User: I have a minibinder designed against an EthD domain-containing protein from Aspergillus.

Target sequence: MCDKSNLPTPKPLIRVSSFFTRHPSLSKADFDKYWREVHGPLVLNSKIYSEAKILQYSQVHNRQDLTEAAAKLGPRPLDFEWDACSEMYFHSWEDYEKFATSEEMRDVLGPDGARILCPERGVRVMVTLVDPLVASVL

Starting design: MLSEEEKEELRKKAEELKKEYEKLGEEILELKKKGADSEKIEDLEFKYYKAEYYYYQILRGGDPSNLKFFPI

Predicted complex (target, then binder):
Amino acid sequence: MCDKSNLPTPKPLIRVSSFFTRHPSLSKADFDKYWREVHGPLVLNSKIYSEAKILQYSQVHNRQDLTEAAAKLGPRPLDFEWDACSEMYFHSWEDYEKFATSEEMRDVLGPDGARILCPERGVRVMVTLVDPLVASVL
Amino acid sequence: MLSEEEKEELRKKAEELKKEYEKLGEEILELKKKGADSEKIEDLEFKYYKAEYYYYQILRGGDPSNLKFFPI
């Protein structure tokens, strides 16, 4: 077991959480498959992913069964009104801005995402500062 | 507050986008019925979803001179 008391404290990170609902034309299964197997690799293999130095990209799924299970433990869970949340971790605001305003986002990644997200509800974004108290081994 | 001129520009842009993706949708449906090449259908679908997304972005109050996508 590593003694974490001697490791340097990791620097704060920018976490961008993008909430969205699947396109009305898609079943949940088709949405999940495309997002994971097509859109996700498109993001990971993009030049801008490396150039923006993205630390982590996670596809977060709404699981109502887990929410109900958590409610039995006591705390009232938040209602999660979307199907999904895309979470990306950046070293800085400037890195996020570079990614979000890139030509690849405009011409490739964004249009591909439009195939699977509900255009009427769009994307809602929460940007937060993350203090990692322990270095991650993920 | 938007001026009357700005409101008219929004209506024009939105109408153009709606007509575009409706026309694309009809073309895509016809090609699927004929069993057309999947690559051609995918190209049209790319354009369809882009126009549809921009249309709704304007309806939500988006700036028509700066329509953009967000990461997912």
């Amino acid at each position: 077991m590593c003694d974490k008391s001697n490791l340097p404290t990791p620097k704060p990170l920018i976490r961008v959480s993008s909430f969205f609902t699947r396109h009305p034309s898609l079943s949940k299964a088709d949405f999940d498959k495309y997002w994971r197997e097509v859109h996700g690799p498109l993001v990971l293999n993009s030049k801008i992913y490396s150039e923006a130095k993205i630390l982590q990209y996670s596809q977060v799924h709404n699981r109502q069964d887990l929410t109900e299970a958590a409610a039995k433990l006591g705390p009232r869970p938040l209602d999660f009104e979307w199907d999904a949340c895309s979470e990306m971790y950046f070293h800085s605001w400037e890195d996020y801005e570079k990614f979000a305003t890139s030509e690849e986002m405009r011409d490739v990644l964004g249009p591909d995402g439009a195939r699977i997200l509900c255009p009427e509800r769009g994307v809602r974004v929460m940007v937060t500062l993350v203090d990692p108290l322990v270095a991650s081994v993920l | 507050m938007l001026s009357e001129e700005e409101k008219e520009e929004l209506r024009k842009k939105a109408e153009e986008l709606k007509k575009e993706y409706e026309k694309l949708g009809e073309e895509i449906l016809e090609l699927k019925k004929k069993g057309a090449d999947s690559e051609k259908i995918e190209d049209l679908e790319f354009k369809y979803y882009k126009a549809e997304y921009y249309y709704y972005q304007i309806l939500r109050g988006g700036d028509p001179s700066n329509l953009k996508f967000f990461p997912i």

How does it sit on the target?

Advisor: All structures and binding outcomes here are computed, with none measured. The binder's second helix lies against the target: E45 forms a salt bridge with target R115, E52 hydrogen-bonds to target H23, and F46, Y49, Y53 and Y56 cover target residues from P111 to E120. The binder ends in a loop, F69, F70, P71 and I72, which combines hydrophobic contacts with backbone hydrogen bonds.

User: What do Y49->Q and E52->L do?

Advisor: This mutant is expected to be a much weaker binder. Originally, Y49 rests against target H23, A114 and R115, while E52 bonds to that same histidine. The mutant has no reliable predicted placement, so its contacts are unknown. Losing the ring or the hydrogen bond could be responsible. The starting design remains the incumbent, the best so far.

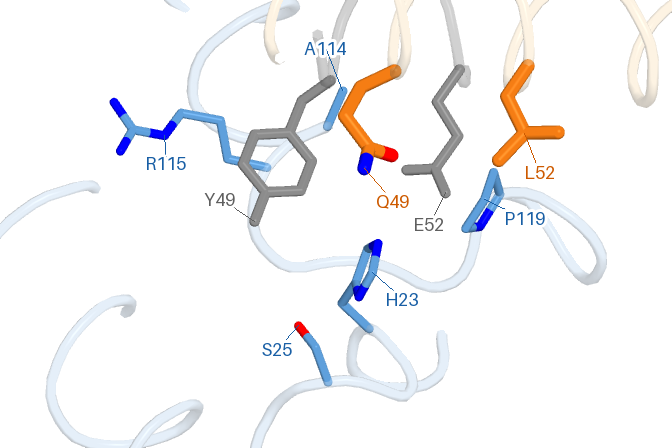
Y49->Q and E52->L, with old side chains gray, new ones orange, and target residues including H23, A114, R115 and P119 blue. Dashes in these pictures mark polar contacts in a single prediction; the text goes by what most predictions agree on, which may be fewer bonds.

User: And E42->Y with F46->L?

Advisor: A stronger binder is expected, and it becomes the incumbent. E42 only grazes target R115, whereas Y42 lies against it and hydrogen-bonds to target D112. L46 keeps the contact with target P111 and also reaches D112. Replacing an acid near that aspartate with a hydrogen-bond donor plausibly helps, though neither substitution is isolated.

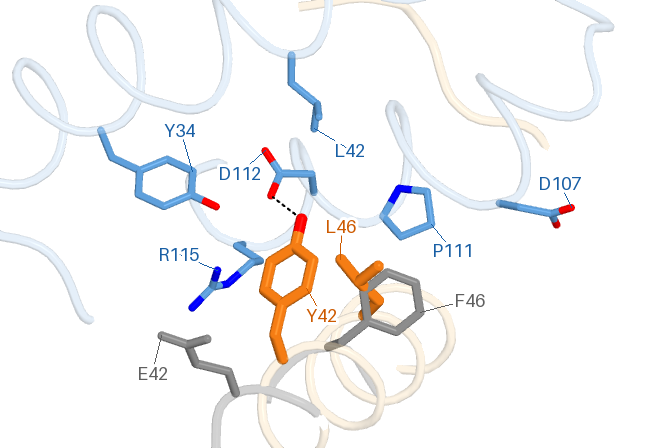
F46->L and E42->Y beside target P111, D112 and R115.

User: What about L46->Y and F69->G?

Advisor: The pair is expected to make a much weaker binder. Y46 bonds to the backbone of target D107, but positions 42 and 46 both lose their hold on target D112. G69 scarcely meets the patch that F69 covers, target M105, G110 and P111. Glycine may both uncover this surface and loosen the loop.

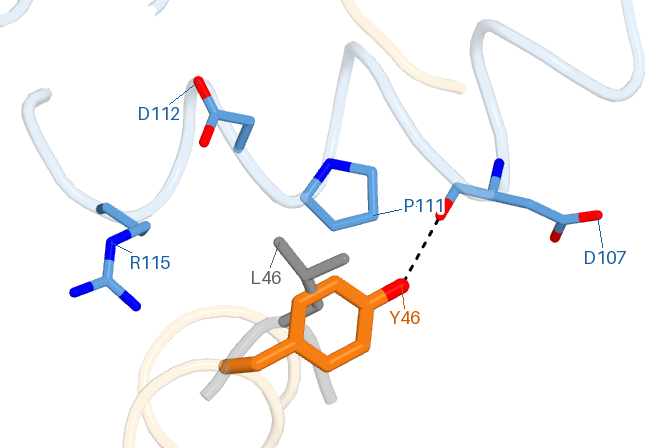
L46->Y with target D107, P111, D112 and R115.

User: How do Y42->N and I72->A fare?

Advisor: They are expected to yield a far weaker binder. N42 hydrogen-bonds to target R115 instead of D112. I72 fills a pocket lined by target F20, H39, G113, I116 and L117, while alanine hardly engages it, and the backbone hydrogen bonds of binder residues 71 and 72 disappear. This suggests that isoleucine anchors the tail.

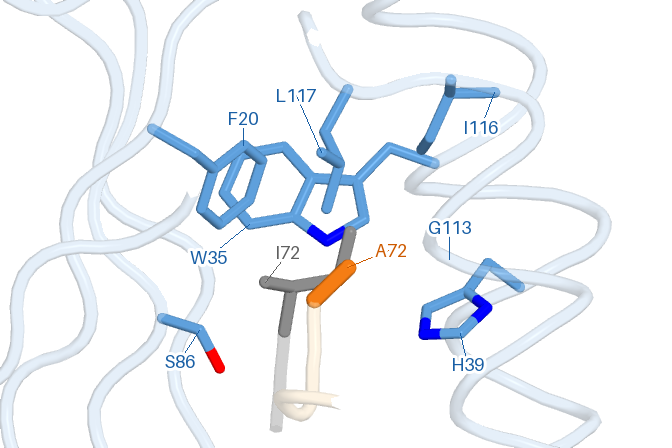
I72->A among target F20, W35, H39, I116 and L117.

User: Suppose the substitutions are E9->K, K23->A, K34->A and F70->P.

Advisor: Predicted binding is about the same, so the incumbent stays. The first three lie on the binder's first helix, without lasting target contact before or after. P70 keeps target V123 but gives up V125, hinting that a large ring is dispensable here.

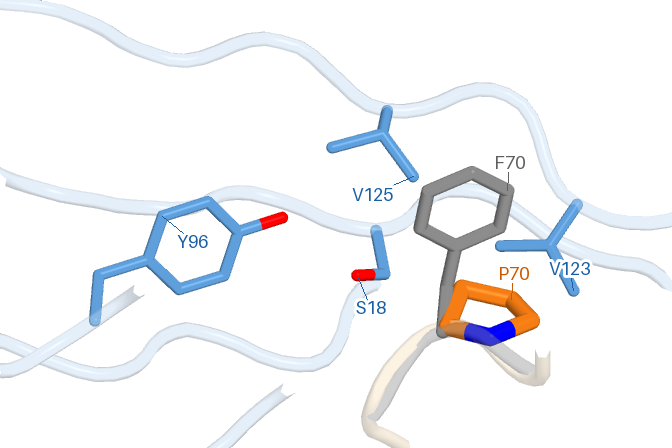
F70->P near target S18, Y96, V123 and V125.

User: What happens with E45->K and F70->Y?

Advisor: The expectation is a weaker binder. K45 replaces the salt bridge to target R115 with a positive charge beside that arginine. Y70 meets target V123 and V125 just as phenylalanine does, so repulsion is the more evident explanation, although the added hydroxyl may contribute.

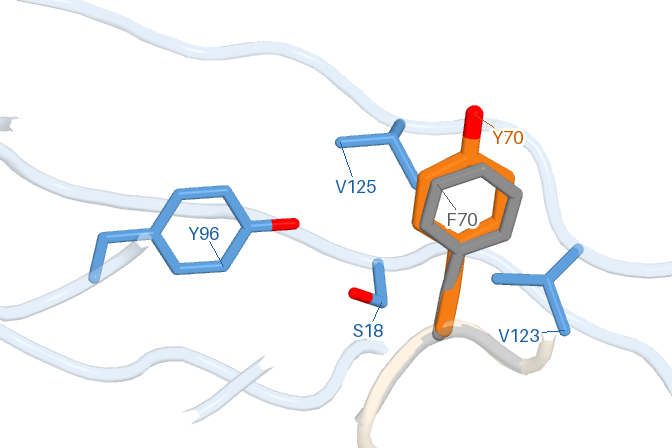
F70->Y beside target S18, Y96, V123 and V125.

User: And Y42->F with Y49->Q?

Advisor: This mutant is expected to be a much weaker binder. It cannot be placed with confidence. F42 lacks the hydroxyl for bonding to target D112, and Q49 removes the ring over target A114 and R115. Both mutants carrying Y49->Q lose their placement, which casts suspicion on that substitution.

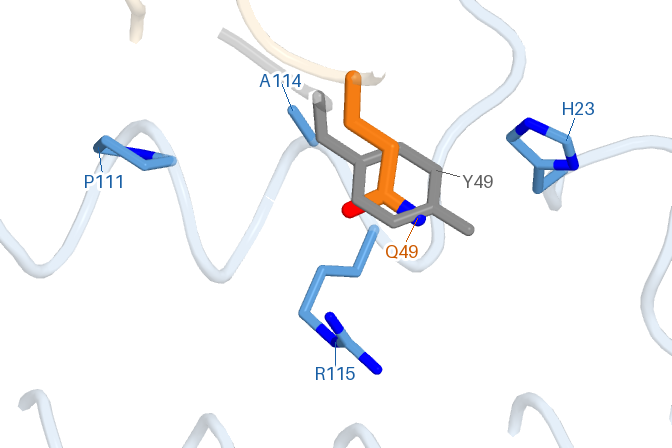
Y49->Q with target H23, P111, A114 and R115.

User: What comes of L10->A and E52->K?

Advisor: Together they are expected to make a stronger binder, the new incumbent. Position 10, in the first helix, has no steady target contact either way. K52 loses the glutamate's hydrogen bond to target H23 and only brushes target P119, and binder Y49 also leaves the histidine. These contacts do not explain the gain.

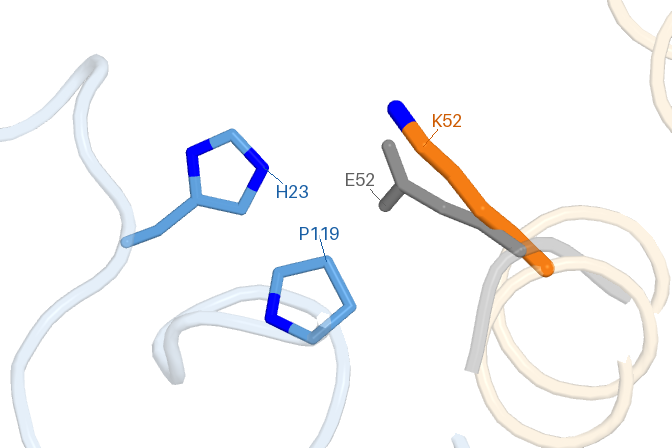
E52->K beside target H23 and P119.

User: How about Y54->F and F70->P?

Advisor: An equally strong binder, roughly, is expected, and neither is carried forward. Y54 only skims target R106, and F54 has no lasting contact, so little seems at stake there. P70 this time retains both target V123 and V125.

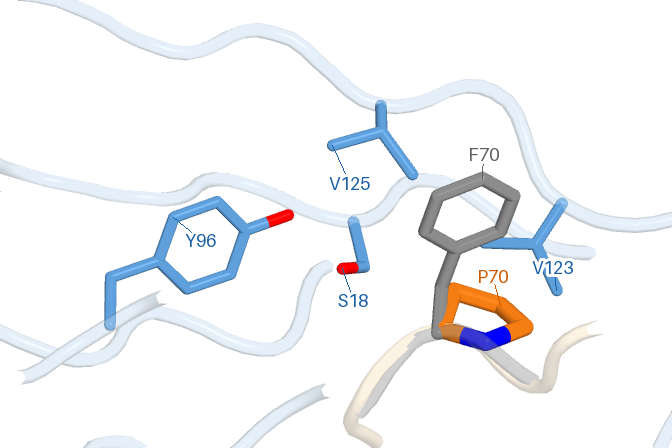
F70->P with target S18, Y96, V123 and V125.

User: What about F70->L with P71->T?

Advisor: That is expected to be a weaker binder. L70 preserves the contacts with target V123 and V125. T71 keeps the backbone hydrogen bond to target S18 and still meets M88 and F99, but loses proline's contacts with target Y96 and M105. A rigid, nonpolar ring probably suits this hydrophobic patch better than threonine.

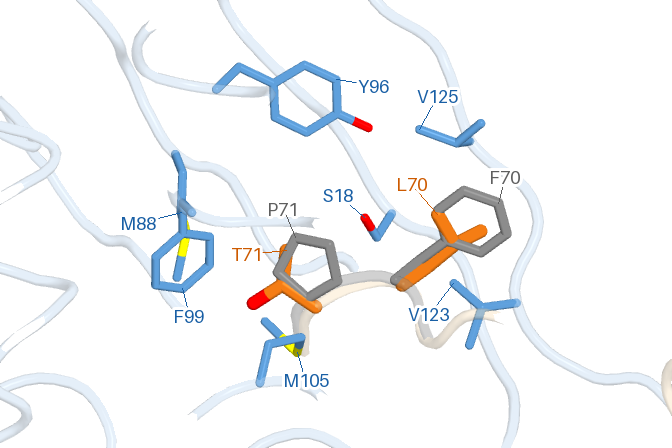
P71->T and F70->L among target S18, M88, F99, M105 and V123.

User: Consider E45->I, Y53->L, Y56->H and F70->Y.

Advisor: A far weaker binder is expected, with no dependable placement. In the incumbent, E45 pairs with target R115, Y53 covers target A114 and L117, Y56 lies on target P119 and E120, and F70 meets target V123 and V125. Altering so much of the helix face may unseat it, but no single substitution can be blamed.

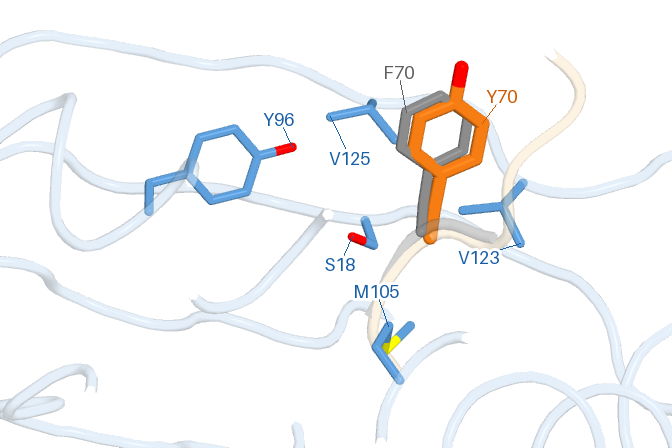
F70->Y near target Y96, M105, V123 and V125.

User: And E45->N, K52->R, Y56->F and F70->I?

Advisor: This mutant is expected to bind about as well as the incumbent, which stays. N45 trades the salt bridge for a hydrogen bond to target R115, suggesting that a neutral polar partner can serve. R52, like lysine, hardly reaches the target. F56 still covers target P119 and E120, and I70 still covers target V123 and V125.

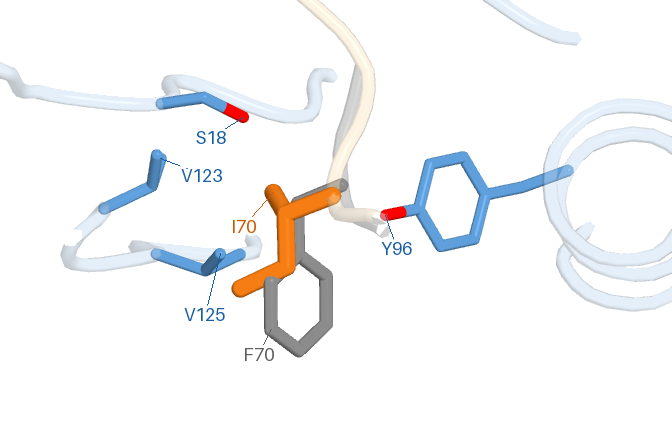
F70->I beside target S18, Y96, V123 and V125.

User: What do L46->W and I72->V do?

Advisor: They are expected to produce a much weaker binder. W46 keeps target P111 but loses D112, and the binder's Y42 hydrogen bond and E45 salt bridge vanish too. V72 retains its backbone hydrogen bonds but no longer reaches target I116 or L117. Tryptophan may crowd the helix face, valine may underfill the pocket, or both.

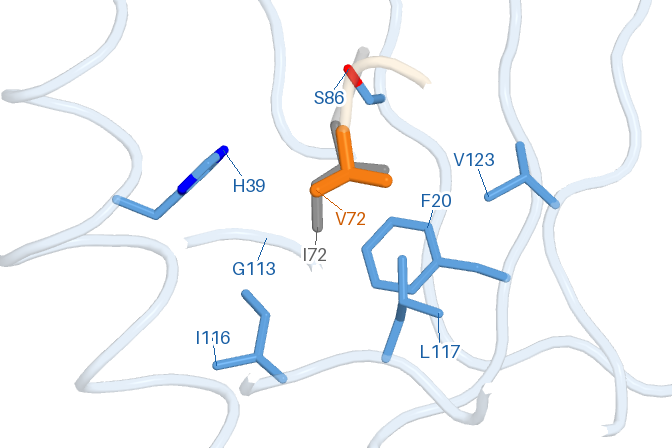
I72->V among target F20, H39, G113, I116 and L117.

User: How do E22->K, E39->K, K68->R and F70->P fare?

Advisor: The mutant is expected to be a stronger binder and takes over as incumbent. R68 rests against target T101, where lysine has no steady contact, and P70 keeps target V123 while releasing V125. Binder positions 22 and 39 stay off the interface but make the design more positive. Since earlier mutants with F70->P show little change, the arginine contact or the overall charge seems the likelier cause.

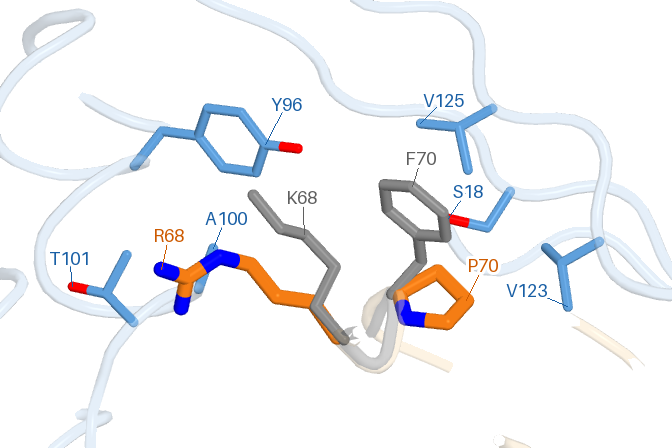
F70->P and K68->R near target A100, T101, V123 and V125.

User: What about Y42->S, L46->D, Y49->D and F69->Y?

Advisor: Expect a much weaker binder. S42 and D49 make only glancing contact where the tyrosines cover target R115 and its neighbors. D46 leaves target P111 and D112 for a salt bridge with R115, while binder E45 loses its own. Y69 exchanges target M105 for A114. A new charge pair apparently cannot replace broad nonpolar coverage.

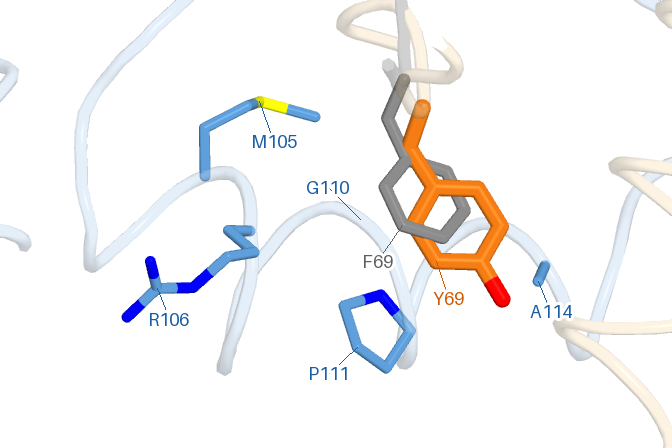
F69->Y with target M105, G110, P111 and A114.

User: And Y49->W with P71->A?

Advisor: This pair is expected to give a weaker binder. W49 keeps target A114 and R115 and adds H23, but binder Y42 loses its contact with that arginine. A71 holds the backbone hydrogen bond to target S18 yet loses target V16. Either the bulkier ring or the smaller, more flexible tail residue could account for it.

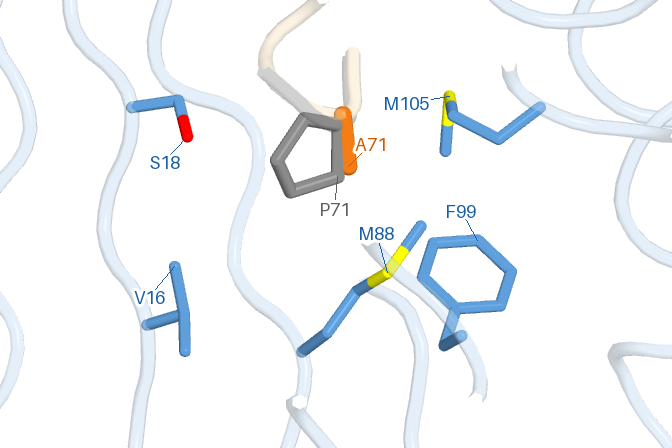
P71->A among target V16, S18, M88 and F99.

User: What happens with L44->T and Y54->F?

Advisor: Predicted binding is essentially unchanged, and the incumbent stays. Neither leucine nor threonine at binder position 44 steadily touches the target, and F54 gives up only a marginal contact with target R106.

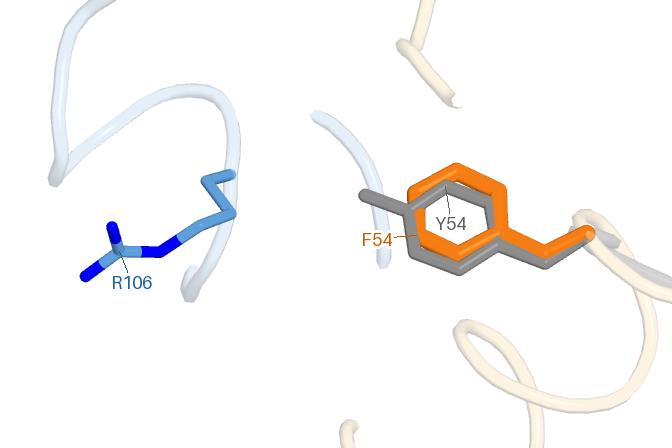
Y54->F beside target R106.

User: Which design is best overall, and what does this target want?

Advisor: The best carries L10->A, E22->K, E39->K, E42->Y, F46->L, E52->K, K68->R and F70->P, and is expected to be a much stronger binder than the start.

Its sequence: MLSEEEKEEARKKAEELKKEYKKLGEEILELKKKGADSKKIYDLELKYYKAKYYYYQILRGGDPSNLRFPPI

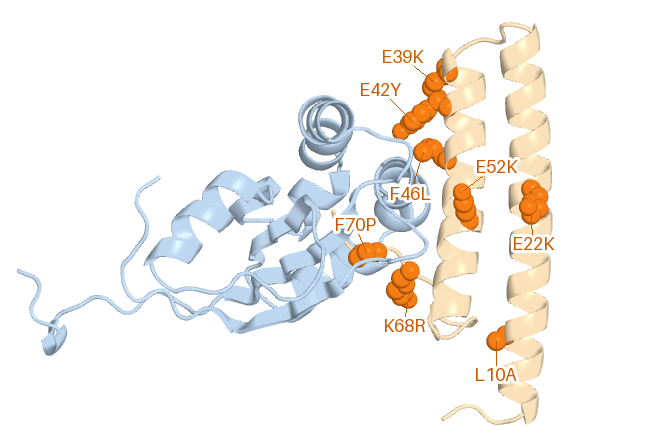
The whole final complex, with the target pale blue, the binder pale orange and side chains that differ from the start as orange spheres.

Because the substitutions come in groups, preferences at single positions are inferences. On the binder's helix, the predictions favor tyrosine at 42 to bond with target D112, leucine at 46 over target P111, and tyrosine at 49 across target A114 and R115. Position 45 suits glutamate or a neutral hydrogen-bonding partner for that arginine. Aromatic rings at 53 and 56 extend the face toward target L117 and P119, while 52 needs no hydrogen bond to target H23.

In the binder's tail, they favor phenylalanine at 69, proline at 71 against target M88 and F99, and isoleucine at 72, filling the pocket by target F20 and H39 while its backbone makes hydrogen bonds. Arginine at 68 may help. Position 70 accepts proline or isoleucine, and helix positions 44 and 54 appear tolerant.

The predictions disfavor mutants with a positive charge at 45, small polar replacements for Y42 or Y49, tyrosine or tryptophan at 46, or smaller side chains at 69, 71 and 72.